The target is a YdhG-like domain-containing protein from Bacilli.

Target sequence: MTVITDYIEEADVKQQPQLTAMYQILKKLLPEATEKMSYGMPAFHQDKDIVYFAAMKNHLGFYPTSTPIIQFEDDLEGRYKYSKGAIQFDYNKPLPEDLITKIVQFKLDEIQHR

Starting minibinder sequence: PSLIERLFALALRDPEREGLMVILSYMTWEFADEGPSAEEFVEKAAARLKGEEREEFLEGVEEVLREQ

Predicted structure:
């Protein structure tokens, strides 16, 4: 039981499968990160907060901050709704694990080069 | 530009404000279909935050307001 698994259990039943899938992807990619709540949403923290996600009413919100979104815009445009700091994933569709992996790896590399 | 747009610009130009980018992205999408006033956005966002996270957001708002 962690703060993130508690968050997922409290979410709407229809949201839980995709929230669980995101959590498992991020756990695999960030096995040494601390799980915490930041800004009211699940976060993975390793030296600093790396990525966030949240159960929004109509989509899973993924918040990798701005630089990965800029870097991978070609993979997002025409496929996902996104903004300067957020990407939307439909609850009814499988998560794009390869894209999420690229984003997370980019953030880890960025943090190491600071 | 609107207050919200000015806050995003601040967050983009200041790498020390990644938290502000996250707060803006999260709160803006919560209101996307409603189109809140700048005052309503600030009030609701601040109410959802606490401690250091709230102070971080409010300092960003204050800085943008000073810039005119």
């Amino acid at each position: 039981m962690t703060v993130i698994t508690d968050y997922i259990e409290e979410a709407d039943v229809k949201q839980q499968p995709q929230l669980t899938a995101m959590y498992q992807i991020l756990k695999k990619l960030l096995p040494e990160a601390t799980e915490k709540m930041s800004y009211g949403m699940p976060a993975f923290h390793q030296d600093k907060d790396i990525v966030y996600f949240a159960a929004m009413k109509n989509h899973l919100g993924f918040y990798p901050t701005s630089t990965p979104i800029i870097q991978f815009e070609d993979d997002l445009e025409g496929r996902y709704k996104y903004s300067k700091g957020a990407i939307q994933f439909d609850y009814n569709k499988p998560l794009p694990e390869d894209l999420i992996t690229k984003i997370v790896q980019f953030k880890l590399d960025e943090i190491q080069h600071r | 530009p609107s207050l919200i747009e000015r806050l995003f610009a601040l967050a983009l130009r200041d790498p020390e404000r990644e938290g502000l980018m996250v707060i803006l992205s999260y709160m803006t999408w919560e209101f996307a279909d409603e189109g809140p006033s700048a005052e309503e956005f600030v009030e609701k966002a601040a109410a959802r935050l606490k401690g250091e996270e709230r102070e971080e957001f409010l300092e960003g708002v204050e800085e943008v307001l000073r810039e005119q």

All structures and effects on binding described here are computed predictions, and none has been tested experimentally.

## Variant 1

Q: What happens when the binder has lysine in place of Phe8 and leucine in place of Tyr26? Phe8 rests on target Lys84, and Tyr26 on target Met41, Met56 and Tyr63.

A: The variant is a poorer predicted binder than the starting design, which remains the reference. No reliable bound arrangement emerges. Losing aromatic packing is a plausible cause, but either substitution could be responsible.

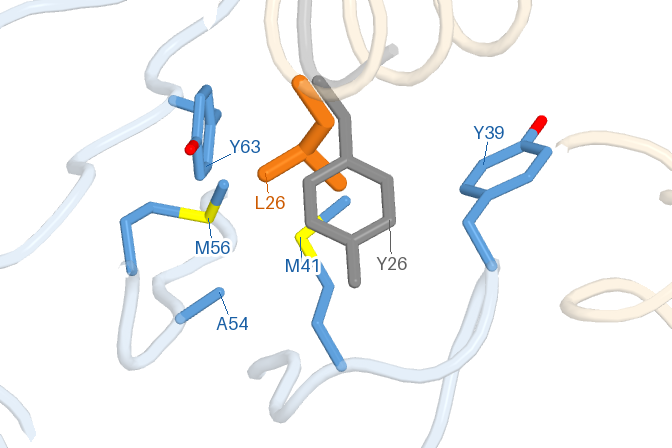
Leucine (orange) in place of binder Tyr26 (gray), with target Tyr39, Met41, Ala54, Met56 and Tyr63 in blue. Dashes in these pictures mark polar contacts in a single prediction; the text goes by what most predictions agree on, which may be fewer bonds.

## Variant 2

Q: What about methionine in place of Glu16 and threonine in place of Tyr26? Glu16 sits in a binder loop without steady target contact, while Tyr26, on helix 2, covers target Met41, Met56 and Tyr63.

A: The pair is expected to hurt, and the new contacts are uncertain. Threonine may be too short for this largely hydrophobic patch, and its branching suits helices poorly.

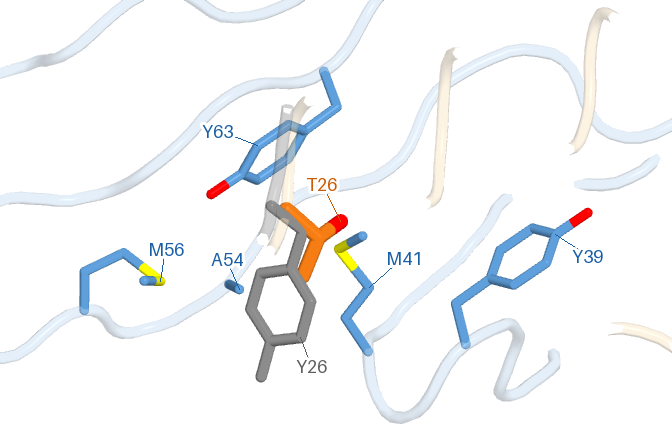
Threonine in place of Tyr26, overlaid on the reference pose near target Met41, Met56 and Tyr63.

## Variant 3

Q: Binder Leu49 leans on target Tyr39 from a loop, and binder Glu56 hydrogen-bonds to it from helix 4. How does the design fare with isoleucine in place of Leu49 and methionine in place of Glu56?

A: It is a poorer predicted binder than the reference, with no dependable placement. Methionine cannot reproduce the carboxylate's hydrogen bond, and isoleucine may fit the ring differently.

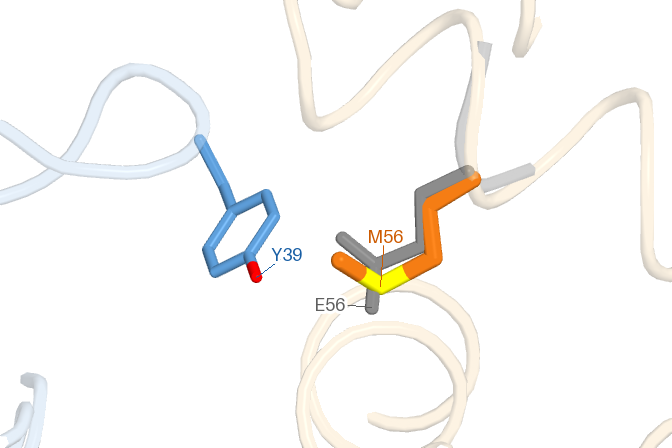
Methionine in place of Glu56, overlaid on the reference pose beside target Tyr39.

## Variant 4

Q: What follows from phenylalanine in place of Leu12 and glycine in place of Leu49? These binder leucines touch target Lys84 and Tyr39, respectively.

A: The result is a far poorer predicted binder whose position on the target is unresolved. Glycine removes a packing side chain and may loosen the loop, while phenylalanine could crowd the contact made by helix 1.

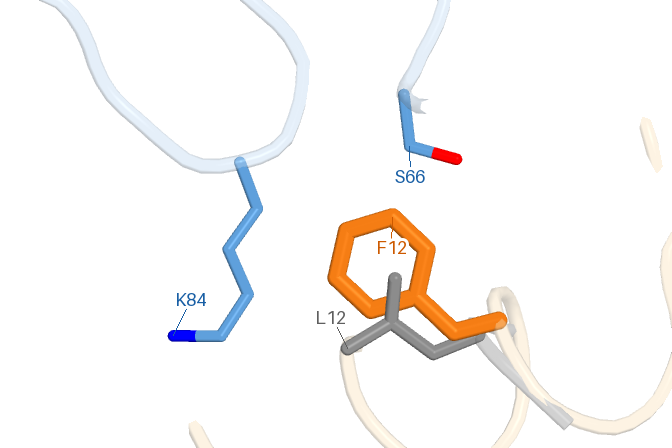
Phenylalanine in place of Leu12, overlaid on the reference pose near target Ser66 and Lys84.

## Variant 5

Q: Binder Glu16 has no lasting target partner, whereas Ile23, on helix 2, lies against target Tyr39. What do arginine in place of Glu16 and glutamate in place of Ile23 do?

A: Together they are expected to hurt. The modelled complex is too uncertain to show why, though a charge where a hydrocarbon met the aromatic ring may be costly.

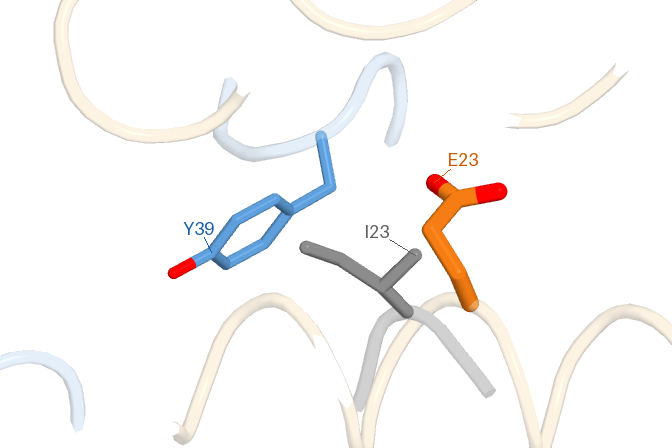
Glutamate in place of Ile23, overlaid on the reference pose beside target Tyr39.

## Variant 6

Q: Suppose the binder has glutamine in place of Glu16 and phenylalanine in place of Tyr26. Of the old residues, only Tyr26 steadily touches the target, at Met41, Met56 and Tyr63. What is the effect?

A: This is a poorer predicted binder, lacking a well-defined pose. Phenylalanine keeps the ring, so the tyrosine hydroxyl may matter, but the loop substitution could also explain the loss.

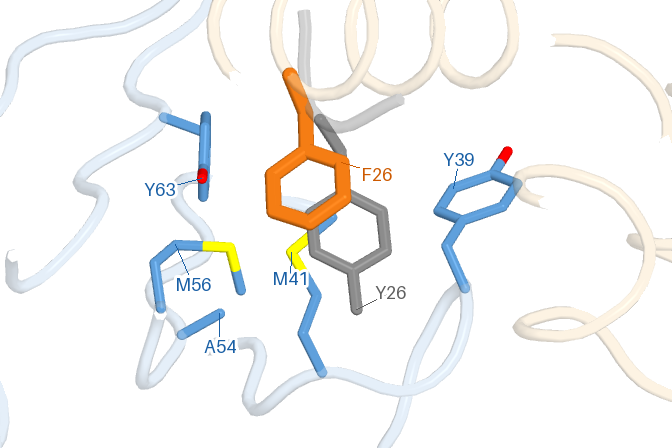
Phenylalanine in place of Tyr26, near target Met41, Met56 and Tyr63.

## Variant 7

Q: Binder Glu18 forms salt bridges with target Lys48 and Lys107, close to the like charge of target Glu110. Binder Glu56 hydrogen-bonds to target Tyr39. What comes of tyrosine in place of Glu18 and valine in place of Glu56?

A: The combination is expected to hurt greatly, and its contacts cannot be assigned. Removing both carboxylates probably sacrifices polar pairings in separate parts of the interface.

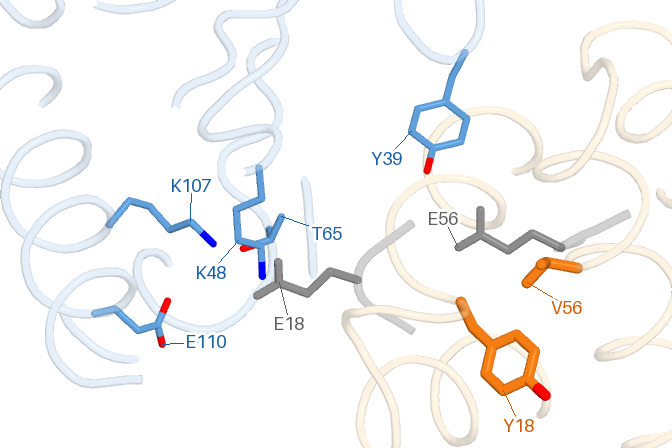
Tyrosine in place of Glu18 and valine in place of Glu56, overlaid on the reference pose with target Tyr39, Lys48, Lys107 and Glu110.

## Variant 8

Q: How does phenylalanine in place of Tyr26 combine with methionine in place of Glu56? The binder's tyrosine meets target Met41, Met56 and Tyr63, and its glutamate bonds to target Tyr39.

A: They give a poorer predicted binder with no settled placement. Both substitutions keep similar bulk but remove hydrogen-bonding groups, suggesting that size alone is insufficient at one or both sites.

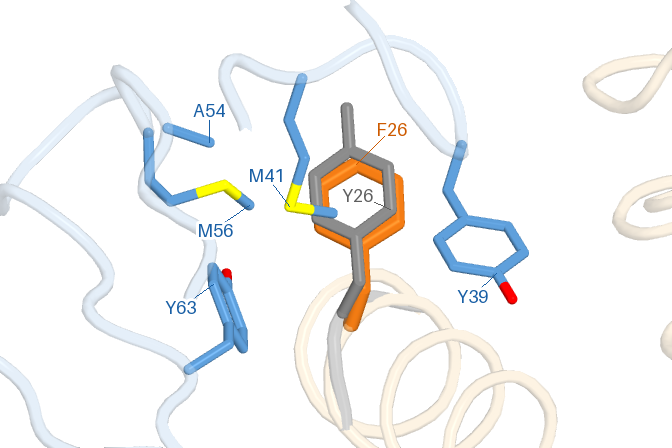
Phenylalanine in place of Tyr26, with target Tyr39, Met41, Met56 and Tyr63.

## Variant 9

Q: What if helix 2 carries alanine in place of Glu18 and glutamine in place of Tyr26? Glu18 pairs with target Lys48 and Lys107, and Tyr26 sits against target Met41, Met56 and Tyr63.

A: A much poorer predicted binder results, and its pose is unreliable. Alanine cannot form salt bridges, and polar glutamine is probably a weak substitute for a ring among methionines.

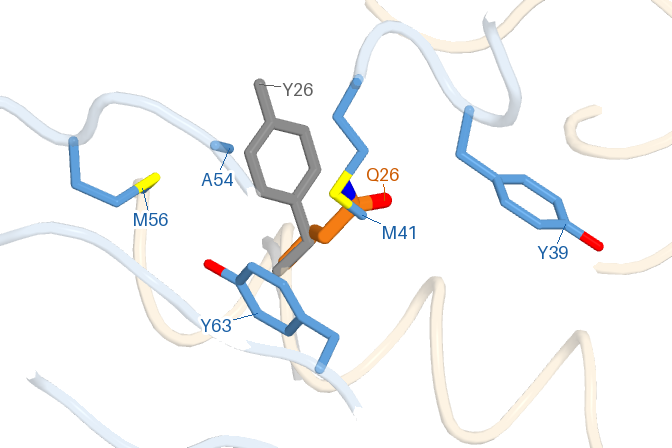
Glutamine in place of Tyr26, overlaid on the reference pose near target Met41, Met56 and Tyr63.

## Variant 10

Q: Binder Met21 touches target Ser66, Lys84 and Gly85. Binder Glu53 rests against target Tyr39 and hydrogen-bonds to its backbone. How do valine in place of Met21 and glutamine in place of Glu53 fare?

A: They are expected to hurt, leaving no trustworthy view of the interface. Valine may lack methionine's reach, and glutamine may accept the backbone hydrogen bond less well.

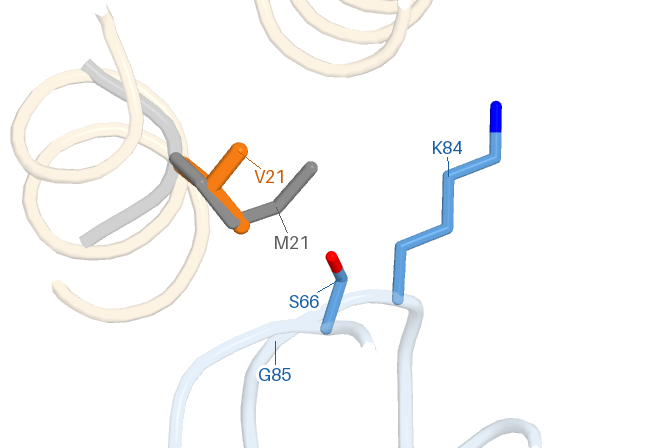
Valine in place of Met21, near target Ser66, Lys84 and Gly85.

## Variant 11

Q: What happens with aspartate in place of Glu18 and arginine in place of Glu62? Binder Glu18 bridges to target Lys48 and Lys107 near target Glu110, while Glu62, on helix 4, makes no steady target contact.

A: This is a far better predicted binder and becomes the reference, so both substitutions carry forward. Asp18 keeps the salt bridge to target Lys107, loses that to Lys48 and settles against target Thr65. Binder Glu53 also gains contact with target Ser38. The shorter acid may fit more snugly, although a contribution from Arg62, which has no steady target partner, cannot be excluded.

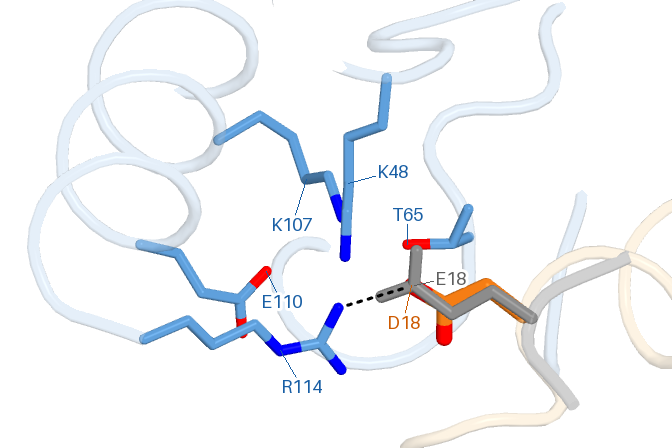
Aspartate in place of Glu18, with target Lys48, Thr65, Lys107 and Glu110.

## Variant 12

Q: Binder Asp18 now meets target Thr65 and Lys107, and binder Glu53 touches target Ser38 and Tyr39, bonding to the latter's backbone. What about histidine in place of Asp18 and aspartate in place of Glu53?

A: Against the new reference, the pair is expected to hurt badly. No clear pose emerges. Histidine lacks the negative charge for the salt bridge, and aspartate may fall short of the target backbone.

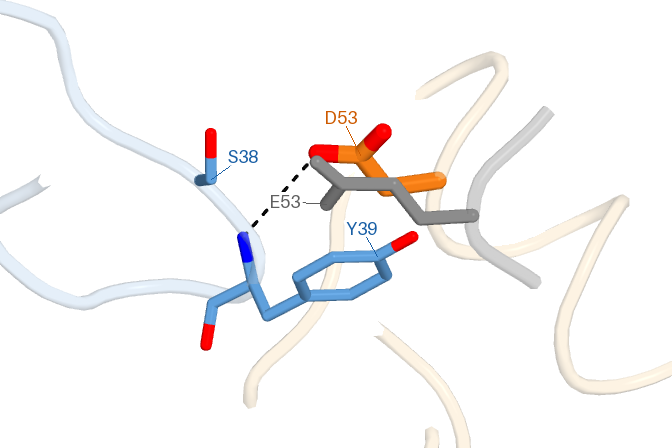
Aspartate in place of Glu53, beside target Ser38 and Tyr39.

## Variant 13

Q: How do the binder's loops respond to isoleucine in place of both Pro15 and Leu49? Pro15 has no persistent target contact, and Leu49 touches target Tyr39.

A: The variant is a far poorer predicted binder and cannot be placed reliably. Proline may shape the loop leading into helix 2, or isoleucine's branching may disturb packing on target Tyr39.

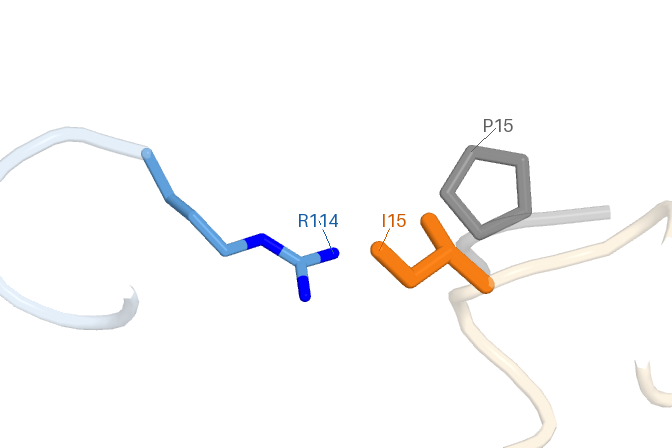
Isoleucine in place of Pro15, with target Arg114.

## Variant 14

Q: Phe8 and Leu12, on the binder's first helix, both lie against target Lys84. What results from tyrosine in place of Phe8 and alanine in place of Leu12?

A: These substitutions are expected to hurt greatly. Tyr8 still touches target Lys84, but Ala12 has no steady contact. Lost packing along the lysine's hydrocarbon stem is a likely cause, though the added hydroxyl could contribute.

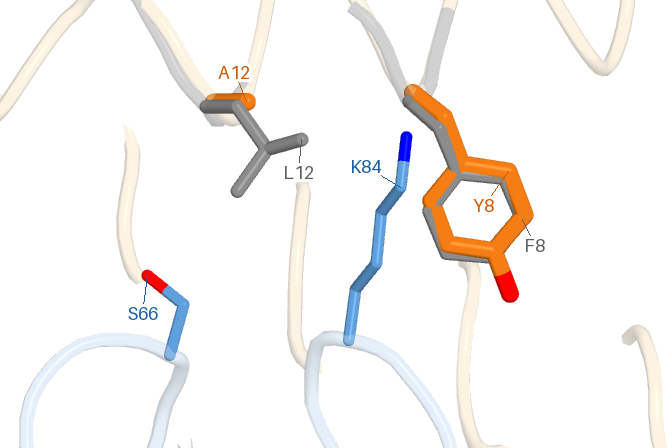
Tyrosine in place of Phe8 and alanine in place of Leu12, near target Ser66 and Lys84.

## Variant 15

Q: What do tryptophan in place of Pro15 and histidine in place of Asp18 bring? The binder's proline has no regular target partner, while its aspartate touches target Thr65 and pairs with target Lys107.

A: They make a much poorer predicted binder, with uncertain contacts. Losing the acid, exchanging a rigid loop residue for a bulky one, or both could account for it.

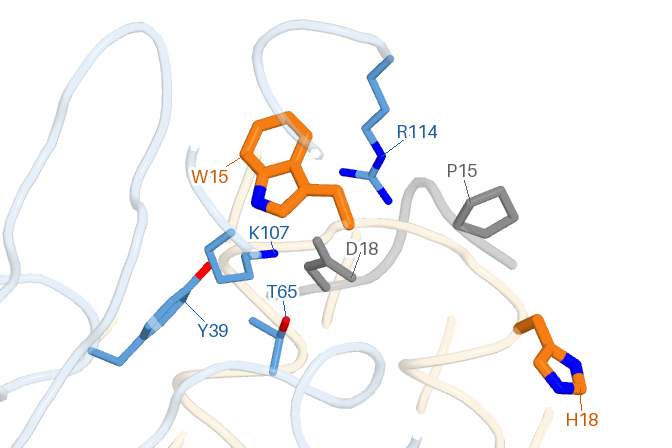
Histidine in place of Asp18 and tryptophan in place of Pro15, overlaid on the reference pose with target Tyr39, Thr65, Lys107 and Arg114.

## Variant 16

Q: Binder Val22 nestles against target Tyr39 and Tyr52, and binder Glu53 engages target Ser38 and Tyr39. What is the effect of phenylalanine in place of Val22 and valine in place of Glu53?

A: The pair is expected to hurt severely, and no convincing complex forms in the prediction. Phenylalanine may be too large beside the tyrosines, and valine's side chain cannot hydrogen-bond to the target backbone.

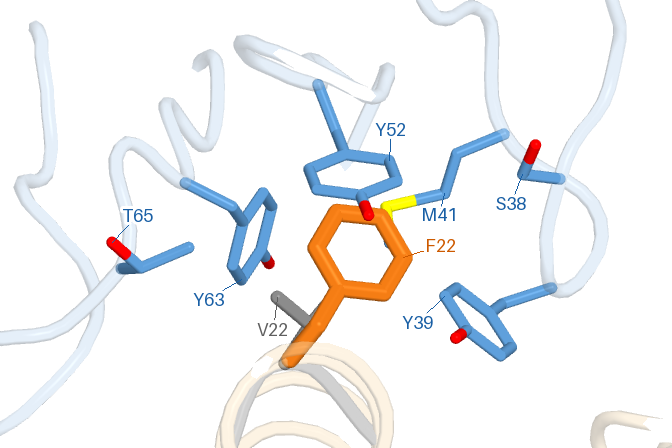
Phenylalanine in place of Val22, overlaid on the reference pose near target Tyr39, Met41, Tyr52 and Tyr63.

## Variant 17

Q: What about aspartate in place of Glu16 and leucine in place of Pro36? Both sit in binder loops without steady target contact.

A: The variant is a far better predicted binder and becomes the reference, with both substitutions retained. Neither new residue steadily touches the target, so their contacts do not explain the gain. One or both may help the loops position the helices.

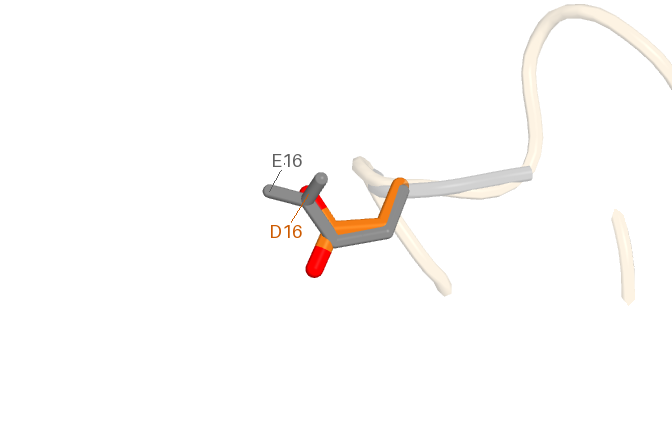
Aspartate in place of Glu16, with no target residue close enough to draw.

## Variant 18

Q: Binder Asp18 meets target Thr65 and Lys107, near target Glu110, and binder Trp29 spreads over target Tyr82, Ser83, Ala86, Ile87 and Gln88. What follows from glycine in place of Asp18 and leucine in place of Trp29?

A: This is a far poorer predicted binder, so the reference stands. Gly18 only grazes target Thr65, and Leu29 merely brushes target Met56, His59, Tyr63, Ala86 and Gln88. Binder Val22 gains contact with target Met41, but binder Glu56 stops packing against target Tyr39. Losing the salt bridge, the broad indole surface or both probably explains the decline.

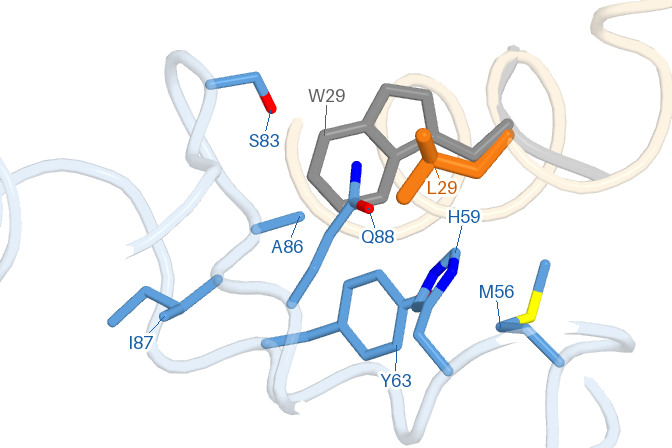
Leucine in place of Trp29, with target Met56, His59, Tyr63, Ser83, Ala86, Ile87 and Gln88.

## The resulting design

Variant 17 is the best overall, a far better predicted binder than the start, with a confidently modelled interface. It carries aspartate in place of both Glu16 and Glu18, leucine in place of Pro36 and arginine in place of Glu62.

Final sequence: PSLIERLFALALRDPDRDGLMVILSYMTWEFADEGLSAEEFVEKAAARLKGEEREEFLEGVREVLREQ

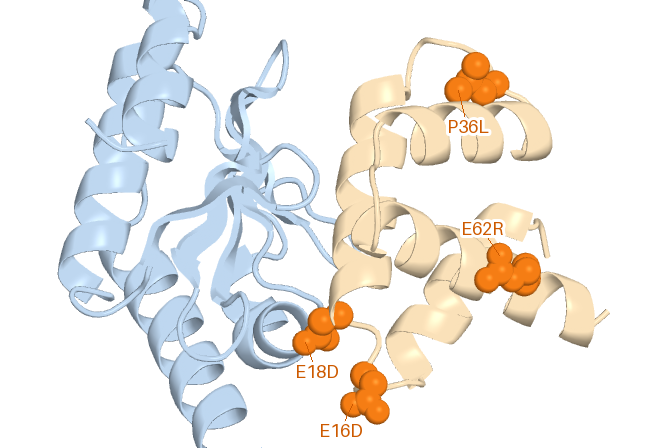
The whole final complex, with the target pale blue, the binder pale orange and the side chains that differ from the start as orange spheres.

## What this target wants

The predictions favor an interface built around binder helix 2. It offers a short acid at position 18 for target Thr65 and Lys107, a long nonpolar Met21 for target Ser66, Lys84 and Gly85, and aliphatic Val22 and Ile23 for target Tyr39. Binder Tyr26 covers target Met41, Met56 and Tyr63, while binder Trp29 lies along the target segment from Tyr82 to Gln88. Binder Ser25 hydrogen-bonds to the backbone of target Gly85 and binder Glu30 touches target Met56, though neither is varied.

Around that helix, the predictions favor hydrophobic binder Phe8 and Leu12 against target Lys84, with binder Leu49, Glu53 and Glu56 gathered around target Tyr39. Binder loop positions outside the interface can matter too.

They disfavor removing the acid at binder position 18, replacing Tyr26 or the glutamates at 53 and 56, shrinking the hydrophobic contacts, enlarging position 22 or charging position 23. Because the substitutions all come in pairs, each single-position preference remains an inference.